# A nanobody against a RusA family endonuclease

## The starting interface

The starting design was a 122-residue nanobody (VHH) placed against a bacterial RusA family crossover junction endodeoxyribonuclease. All structures and outcomes here were computed, and none was measured at the bench.

Target sequence: MTDESLVIILPLPAKNLHPNHPIASMKGRFAKASAAKRYRKLAREHIRQEEISSAPWPHIEVQVTFYHPTKRRRDTDNAIASIKSAYDGIVDSGLVSDDTPEYMTRREPEFKFDPEFPRIEFVLTRLERPK

Starting nanobody: QVQLVESGGGLVQAGGSLRLSCAASGSTPDHEMPGWYRQAPGKQRELVAVILGLGFTFYADSVEGRSTISSDNAKNTVYLQLSSLKPEDTAVYYCNARPSRRGRNPEVYQYWGQGTQVTVSS

The predicted pose of the binder on its target:
Amino acid sequence: MTDESLVIILPLPAKNLHPNHPIASMKGRFAKASAAKRYRKLAREHIRQEEISSAPWPHIEVQVTFYHPTKRRRDTDNAIASIKSAYDGIVDSGLVSDDTPEYMTRREPEFKFDPEFPRIEFVLTRLERPK
Amino acid sequence: QVQLVESGGGLVQAGGSLRLSCAASGSTPDHEMPGWYRQAPGKQRELVAVILGLGFTFYADSVEGRSTISSDNAKNTVYLQLSSLKPEDTAVYYCNARPSRRGRNPEVYQYWGQGTQVTVSS
């Protein structure tokens, strides 16, 4: 039995990945797709660098914490949407087989204030089964 | 247990450069996210730079374009190159390490060095 965790720290997502960001042009659509691809790759490669295992973990529990530079109230659904591509990257890395409930449990996100180091922290905990 | 020892501080004139070093010894984790912080007299400790993995780095606005953080894993050493130094950069500089892999209830989230003084004269 192993209760190990992996901590991944990512920058705050680009503004155009936020669902409230207006996109009114073809150039804007390409820029958003490119930003999502970069964020997905960043998450994938950070995990691959850790060289955890040749086989996926049976299940992971994901705790995400948003460290914002201001104390402004945030819409939780919008915040989660802005980092959707990071979850795709976690699956791409091979750490876990898929992001469905059989393989991944997502805890309620936390929001904290850190004007000196704005960031997204993922704590990915190996579990043998969901619960 | 990890021990972090900073070196390379000193007195330098404005416009000058310094390279700070942070040597790690002891039971080092395989993977860390090393960083540098600083604290000027009467101020809160602030982040200077951190390596988050695969060459991704974060720099505080106050040193962006004037600093470079890098690592030499063979020597277990992390460097902070400061250039175009200003009197406002005068502070004690601390290196820091955050393990990316953790056991069930880690006793320590971060490791800190003792600090090295940087003084920039006008």

Residues are numbered sequentially along each chain, without an antibody numbering scheme.

The nanobody's CDR3 loop ran alongside a target strand, pairing backbones with Ser5 and Val7. In CDR2, Leu54 and Phe56 lay against the target helix that carries Leu42, Glu45, His46 and Gln49, while His31 of CDR1 met Glu50 on the same helix. Binder residues Leu47, Val50, Leu52 and Phe58 gathered around the target's Phe117, and Met33 and Leu52 covered its Ile9.

## The Phe117 loop and the tip of CDR3

Trial 1 made the replacement F58H in CDR2, where phenylalanine had rested against the target's Phe117. For this variant, we'd expect stronger binding than for the starting design, and it was carried forward. His58 kept the ring contact and added a hydrogen bond to the backbone of target Glu116, while binder Arg98 gained a salt bridge with target Glu121. Histidine probably suited the site because it offers both a flat face and polar nitrogens.

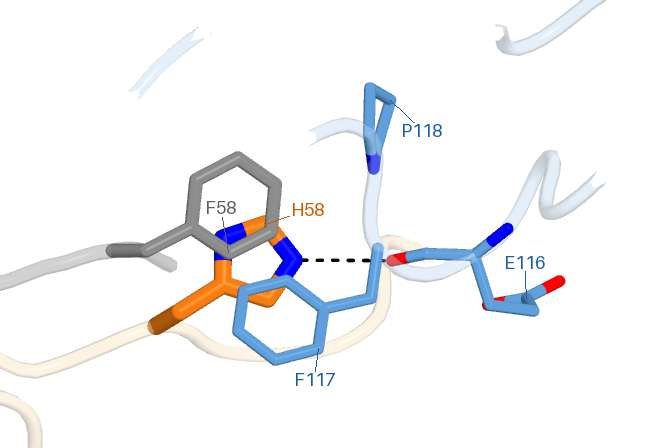
F58H beside target Glu116, Phe117 and Pro118, with the old side chain gray, the new one orange and the target's residues blue. Dashes in these pictures mark polar contacts in a single prediction; the description keeps to bonds found in a majority of the models.

Trial 2 introduced G103D in CDR3, at a glycine that only grazed the target's Asp3 and Ser5. The takeaway was that predicted binding deteriorated sharply. No reliable pose emerged. A carboxylate near the target's acidic N-terminus may have been repelled, or the loop may have needed glycine's backbone freedom.

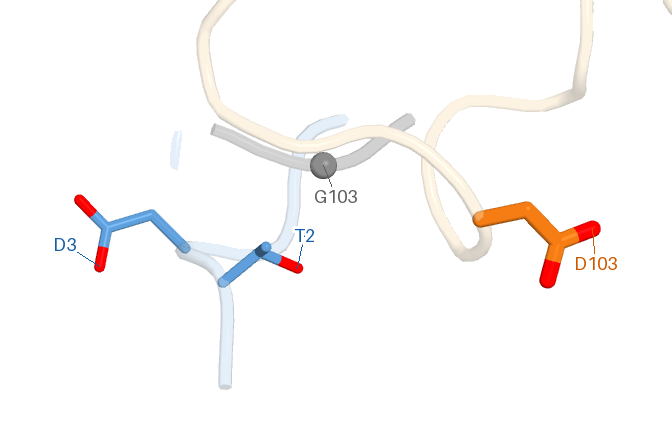
G103D laid onto the earlier design's pose, near target Thr2 and Asp3.

Trial 3 changed the next residue with R104Y, removing an arginine that lay against the target's Asp3. Predicted binding strength seemed far lower than for the best design so far. The pose shifted, and Tyr104 merely brushed target Ser5. Binder Leu54 lost its hold on Gln49, and Arg98 its salt bridge with Glu121. A positive charge may have helped position the loop beside this acidic stretch.

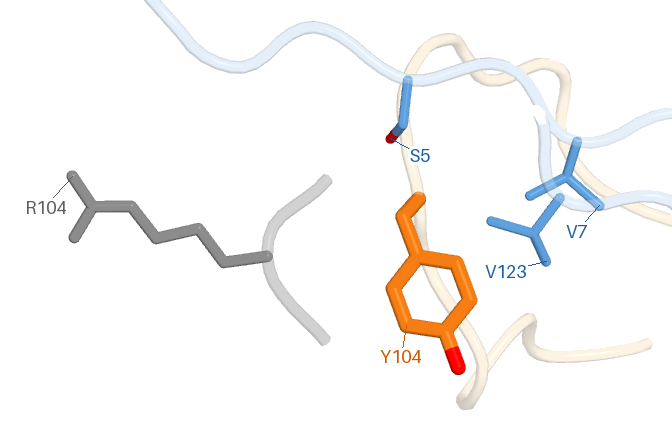
R104Y with the old binder laid onto the new pose, showing target Ser5, Val7 and Val123.

## CDR1, CDR2 and the target helix

Trial 4 tested E32S in CDR1, where the glutamate had no persistent contact with the target. We'd expect this variant to bind more strongly than the best design so far, and E32S was retained. Ser32 made no lasting contact either, although binder Phe56 now reached target His46. The effect was presumably indirect, perhaps from removing a negative charge near the target's Glu50.

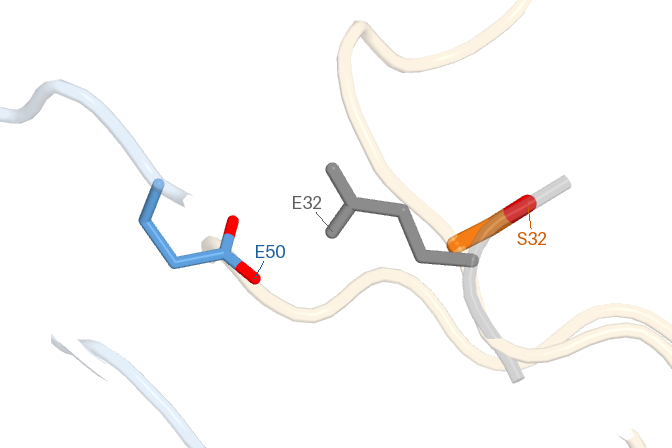
E32S and the target's Glu50.

Trial 5 returned to CDR2 with H58V, replacing the histidine that touched target Phe117 and hydrogen-bonded to the Glu116 backbone. Here the prediction was that binding deteriorated. Val58 still met Phe117 but could not make the hydrogen bond, and a new backbone bond from binder Gly53 to target His46 did not compensate. Since histidine outperformed both phenylalanine and valine, its polar contact was the likely advantage.

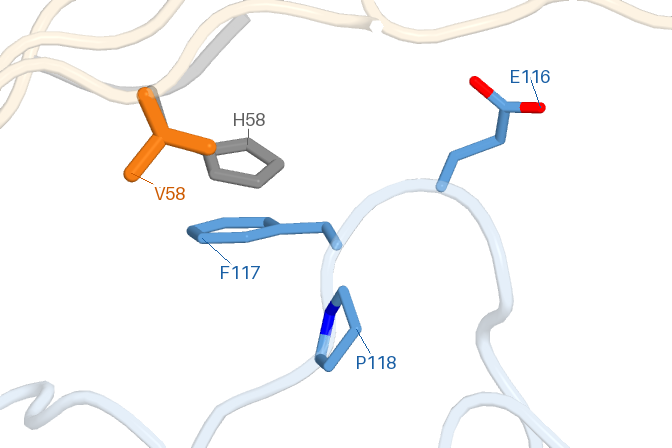
H58V beside target Glu116, Phe117 and Pro118.

Trial 6 combined G53T/G103F. Gly53 in CDR2 had skimmed the target's His46 and Gln49, and Gly103 its Thr2, Asp3 and Glu4. Modelled binding strength seemed lower than for the best design so far. Yet Thr53 pressed against His46 and hydrogen-bonded to it, and Phe103 leaned on Glu4. These added contacts did not explain the decline, and neither replacement could be blamed individually.

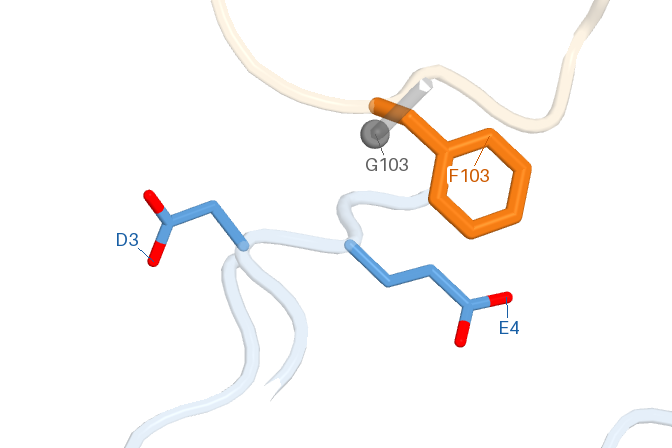
G103F near target Asp3 and Glu4.

Trial 7 tried G53A, at the same glycine lightly touching target His46 and Gln49. We'd expect binding on par with the best design so far, which stayed in place. The new methyl group sat against His46, while binder Phe56 lost its contact with that residue. One contact appeared to have been traded for another.

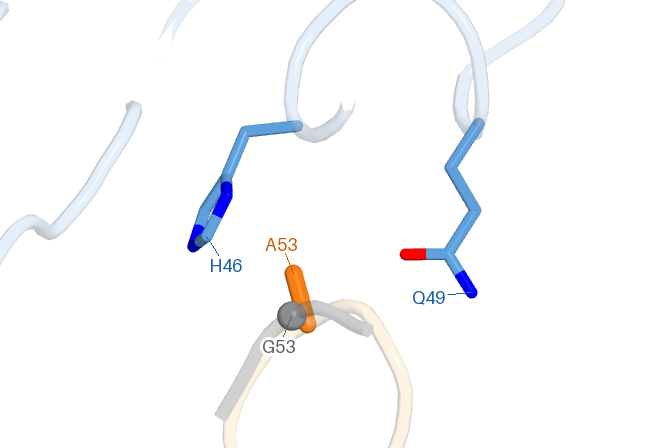
G53A beside target His46 and Gln49.

## The helix face and the neighbouring strand

Trial 8 paired L54I/R101Y. Leu54 had spanned the target's Glu45, His46 and Gln49, with a backbone hydrogen bond to Gln49. Arg101 in CDR3 had formed a salt bridge with target Glu4 and rested on Ile52. The upshot was that computed binding deteriorated. Ile54 retained only the Gln49 contacts, and Tyr101 kept Ile52 but exchanged the salt bridge for a hydrogen bond. Binder Phe56 moved from target Leu42 toward Leu10 and Pro11, and Arg102 came off Val7. Either replacement could have contributed.

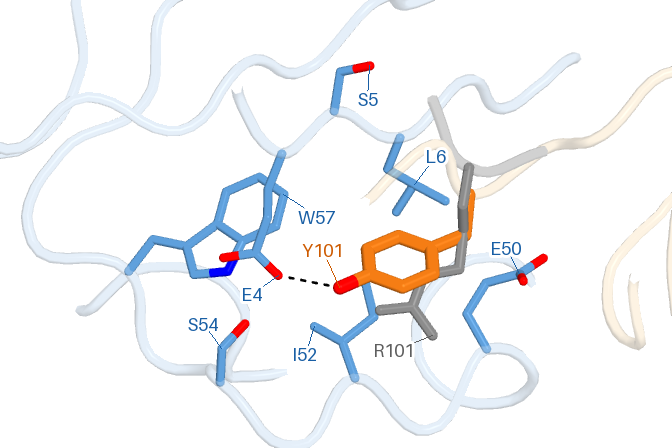
R101Y among target residues including Glu4, Leu6, Glu50 and Ile52.

Trial 9 introduced S100E in CDR3. The serine had paired its backbone with the target's Val7 and hydrogen-bonded to Glu50. Predicted binding strength seemed far below that of the best design so far, and the variant had no dependable pose. A longer, negatively charged side chain probably crowded the site and repelled Glu50.

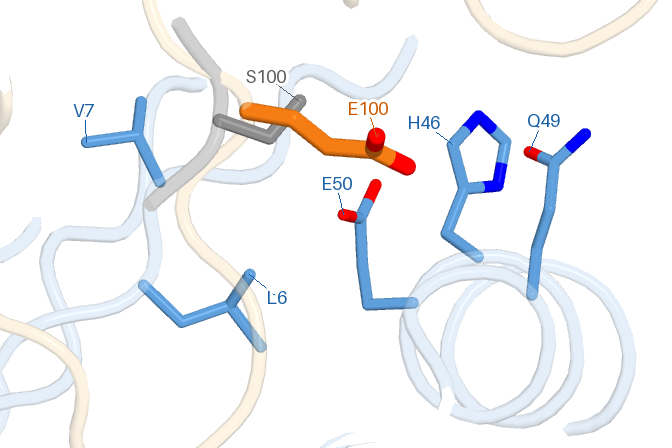
S100E laid onto the earlier design's pose, with target Leu6, Val7, His46, Gln49 and Glu50.

Trial 10 made L54H, at the leucine lying across target Glu45, His46 and Gln49. For this variant, we'd expect weaker binding than for the best design so far. His54 kept the Glu45 contact and the backbone bond to Gln49, but covered less of the helix. Binder Phe56 also left Leu42 and His46 for Pro11. A flat, polar ring apparently fitted this surface less well than leucine.

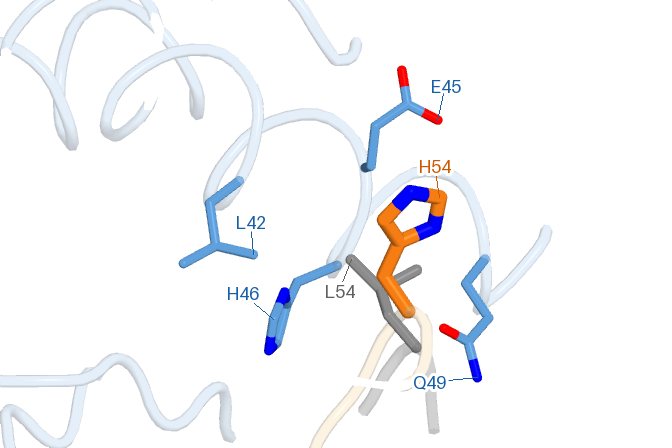
L54H against target Leu42, Glu45, His46 and Gln49.

Trial 11 tested G103N, where glycine had lightly touched the target's Thr2, Asp3 and Glu4. The takeaway was a steep fall in predicted binding. Asn103 only grazed Glu4, and binder Phe56 lost target His46. Because asparagine is neutral, charge alone could not account for both this result and that of G103D. A loop shape that needs glycine was the more plausible shared explanation.

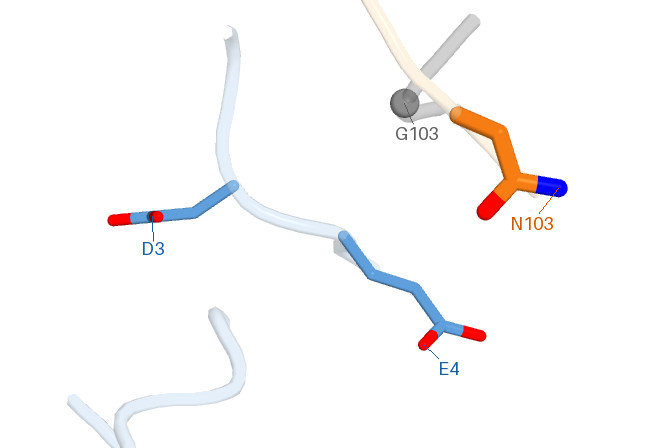
G103N near target Asp3 and Glu4.

Trial 12 took L54I by itself, again replacing the leucine that spanned target Glu45, His46 and Gln49. Computed binding strength seemed lower than for the best design so far. Ile54 held only Gln49, and binder Phe56 slid from Leu42 to Pro11, although binder Leu52 gained a backbone bond to His46. Isoleucine is as large as leucine but branches nearer the backbone, so shape probably mattered. This replacement alone could have accounted for the decline in trial 8.

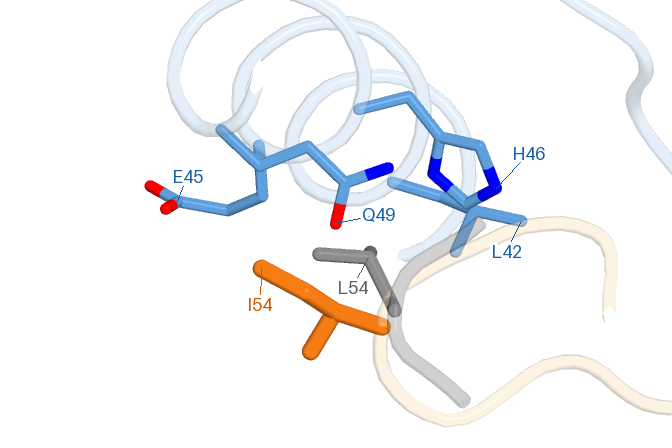
L54I against target Leu42, Glu45, His46 and Gln49.

## CDR3 and the surroundings of Glu50

Trial 13 combined R102L/Y109W in CDR3. Arg102 had paired its backbone with target Ser5 and lain against Val7, while Tyr109 had no consistent target contact. We'd expect stronger binding than for the best design so far, and both replacements were carried forward. Leu102 preserved arginine's contacts, Trp109 reached target Val123, and binder Asp61 gained a backbone hydrogen bond to Glu116. Nonpolar side chains plausibly suited the two target valines, but the trial did not separate their contributions.

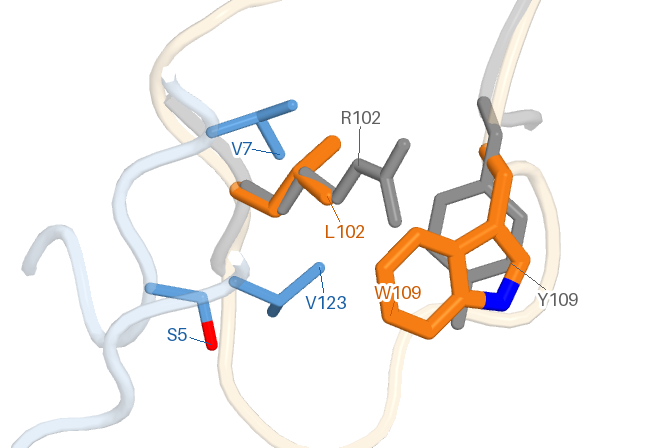
R102L/Y109W with target Ser5, Val7 and Val123.

Trial 14 made H31F in CDR1, where histidine both rested against and hydrogen-bonded to the target's Glu50. In the prediction, binding deteriorated greatly. Phe31 found no stable contact, and binder Asp30 ended up near the like-charged Glu50. Despite some new contacts elsewhere, binder Phe56, Asp61 and Trp109 lost target His46, Glu116 and Val123, respectively. A ring unable to donate a hydrogen bond was probably a poor partner for the carboxylate.

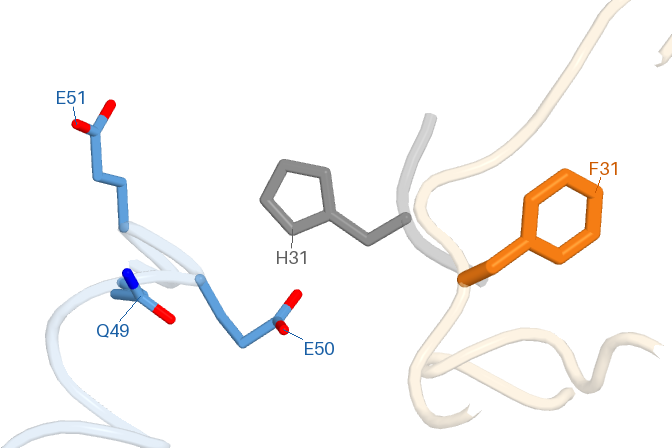
H31F beside target Gln49, Glu50 and Glu51.

Trial 15 joined G103N/R104L, at CDR3 positions that by then had no sustained target contact. Predicted binding strength seemed lower than for the best design so far. Asn103 brushed target Asp3, and Leu104 found no steady partner. Binder Arg101 settled against Glu50, but Trp109 lost Val123. An altered loop shape would fit the earlier results at these positions, though neither replacement was isolated in this design.

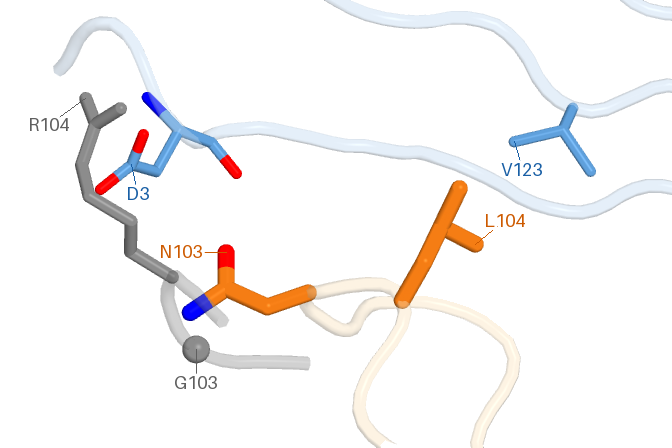
G103N/R104L with the old binder laid onto the new pose, showing target Asp3 and Val123.

Trial 16 tested T28N in CDR1, at a threonine with no regular target contact. We'd expect binding about equal to that of the best design so far, so the replacement was not adopted. Asn28 also stayed clear of the target, which likely made this exchange of small polar residues inconsequential.

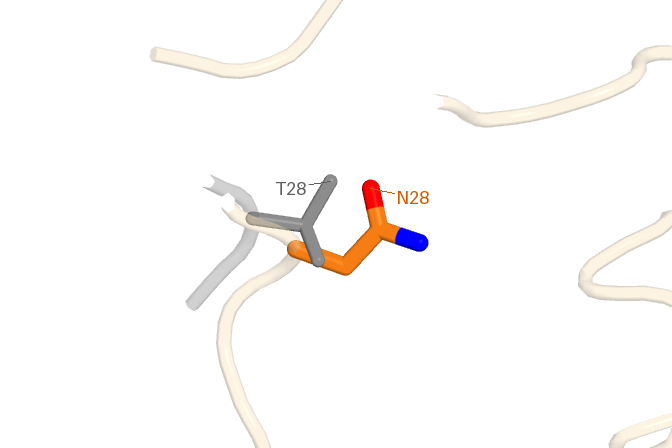
T28N, with no target residue close enough to be drawn.

Trial 17 tried H31N, again at the histidine that touched and hydrogen-bonded to target Glu50. The takeaway was that modelled binding deteriorated. Asn31 kept both interactions, so the contacts did not explain the loss. Asparagine's smaller decline compared with phenylalanine suggested that hydrogen bonding mattered, with histidine's ring perhaps adding a better fit.

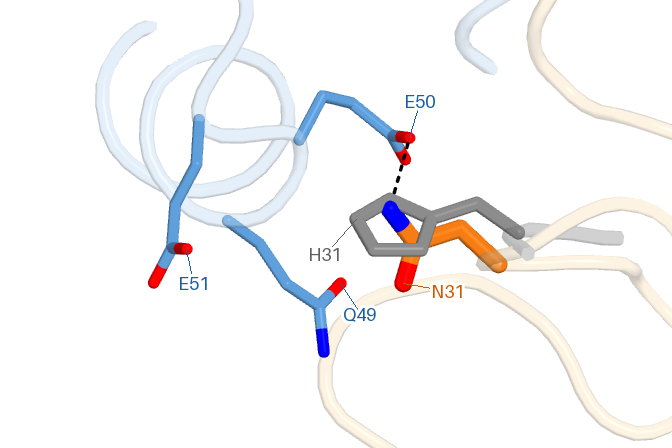
H31N beside target Gln49, Glu50 and Glu51.

Trial 18 introduced S100A, at the serine bonded to the target's Val7 backbone and to Glu50. Predicted binding strength seemed lower than for the best design so far. Ala100 preserved the backbone pairing but lacked the hydroxyl for Glu50. Together with S100E, this pointed to a need for a small hydrogen-bond donor.

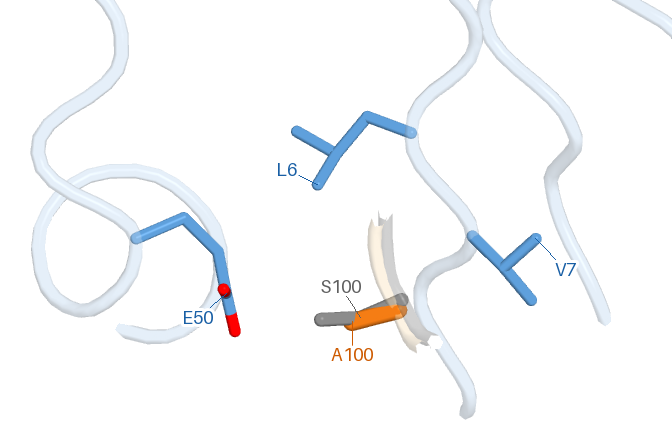
S100A with target Leu6, Val7 and Glu50.

## What the target wants

The best design overall came from trial 13 and carried E32S/F58H/R102L/Y109W. It was predicted to bind far better than the starting design, and its interface was modelled with confidence.

Final nanobody: QVQLVESGGGLVQAGGSLRLSCAASGSTPDHSMPGWYRQAPGKQRELVAVILGLGFTHYADSVEGRSTISSDNAKNTVYLQLSSLKPEDTAVYYCNARPSRLGRNPEVWQYWGQGTQVTVSS

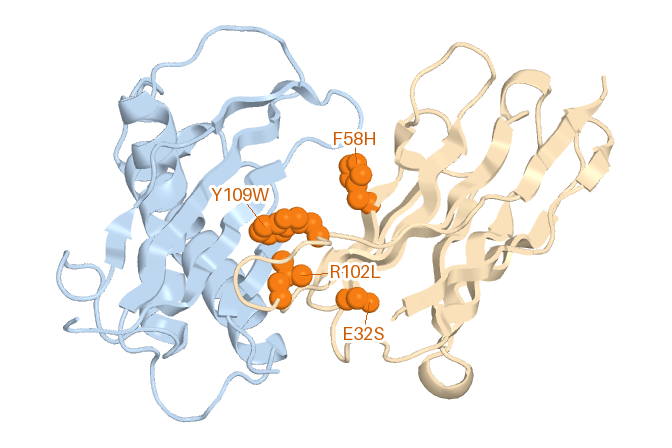
The whole final complex, with the target pale blue, the binder pale orange and side chains that differ from the start as orange spheres.

The predictions favor a binder that offers hydrogen-bond donors to the target's Glu50, specifically histidine at binder position 31 and serine at 100. Along the helix, leucine at 54 gave the best coverage, with Phe56 beside it on target Leu42 and His46. The target's Phe117 and Ile9 sat against nonpolar binder residues, and histidine at 58 suited the edge of that patch, where it could also bond to the Glu116 backbone.

In CDR3, the predictions favor backbone pairing with target Ser5 and Val7, glycine at 103, and arginine kept at 104. Leu102 and Trp109, against target Val7 and Val123, were favored as a pair. Binder Arg98 and Arg101 stayed in contact with target Glu121 and Ile52, respectively.

The models argue against acidic side chains at binder positions 32, 100 and 103, against losing the donors to Glu50, and against isoleucine or histidine at 54. They also caution against judging a residue by its contacts alone, since Gly103 hardly touched the target, yet every variant that replaced it was predicted to bind less well.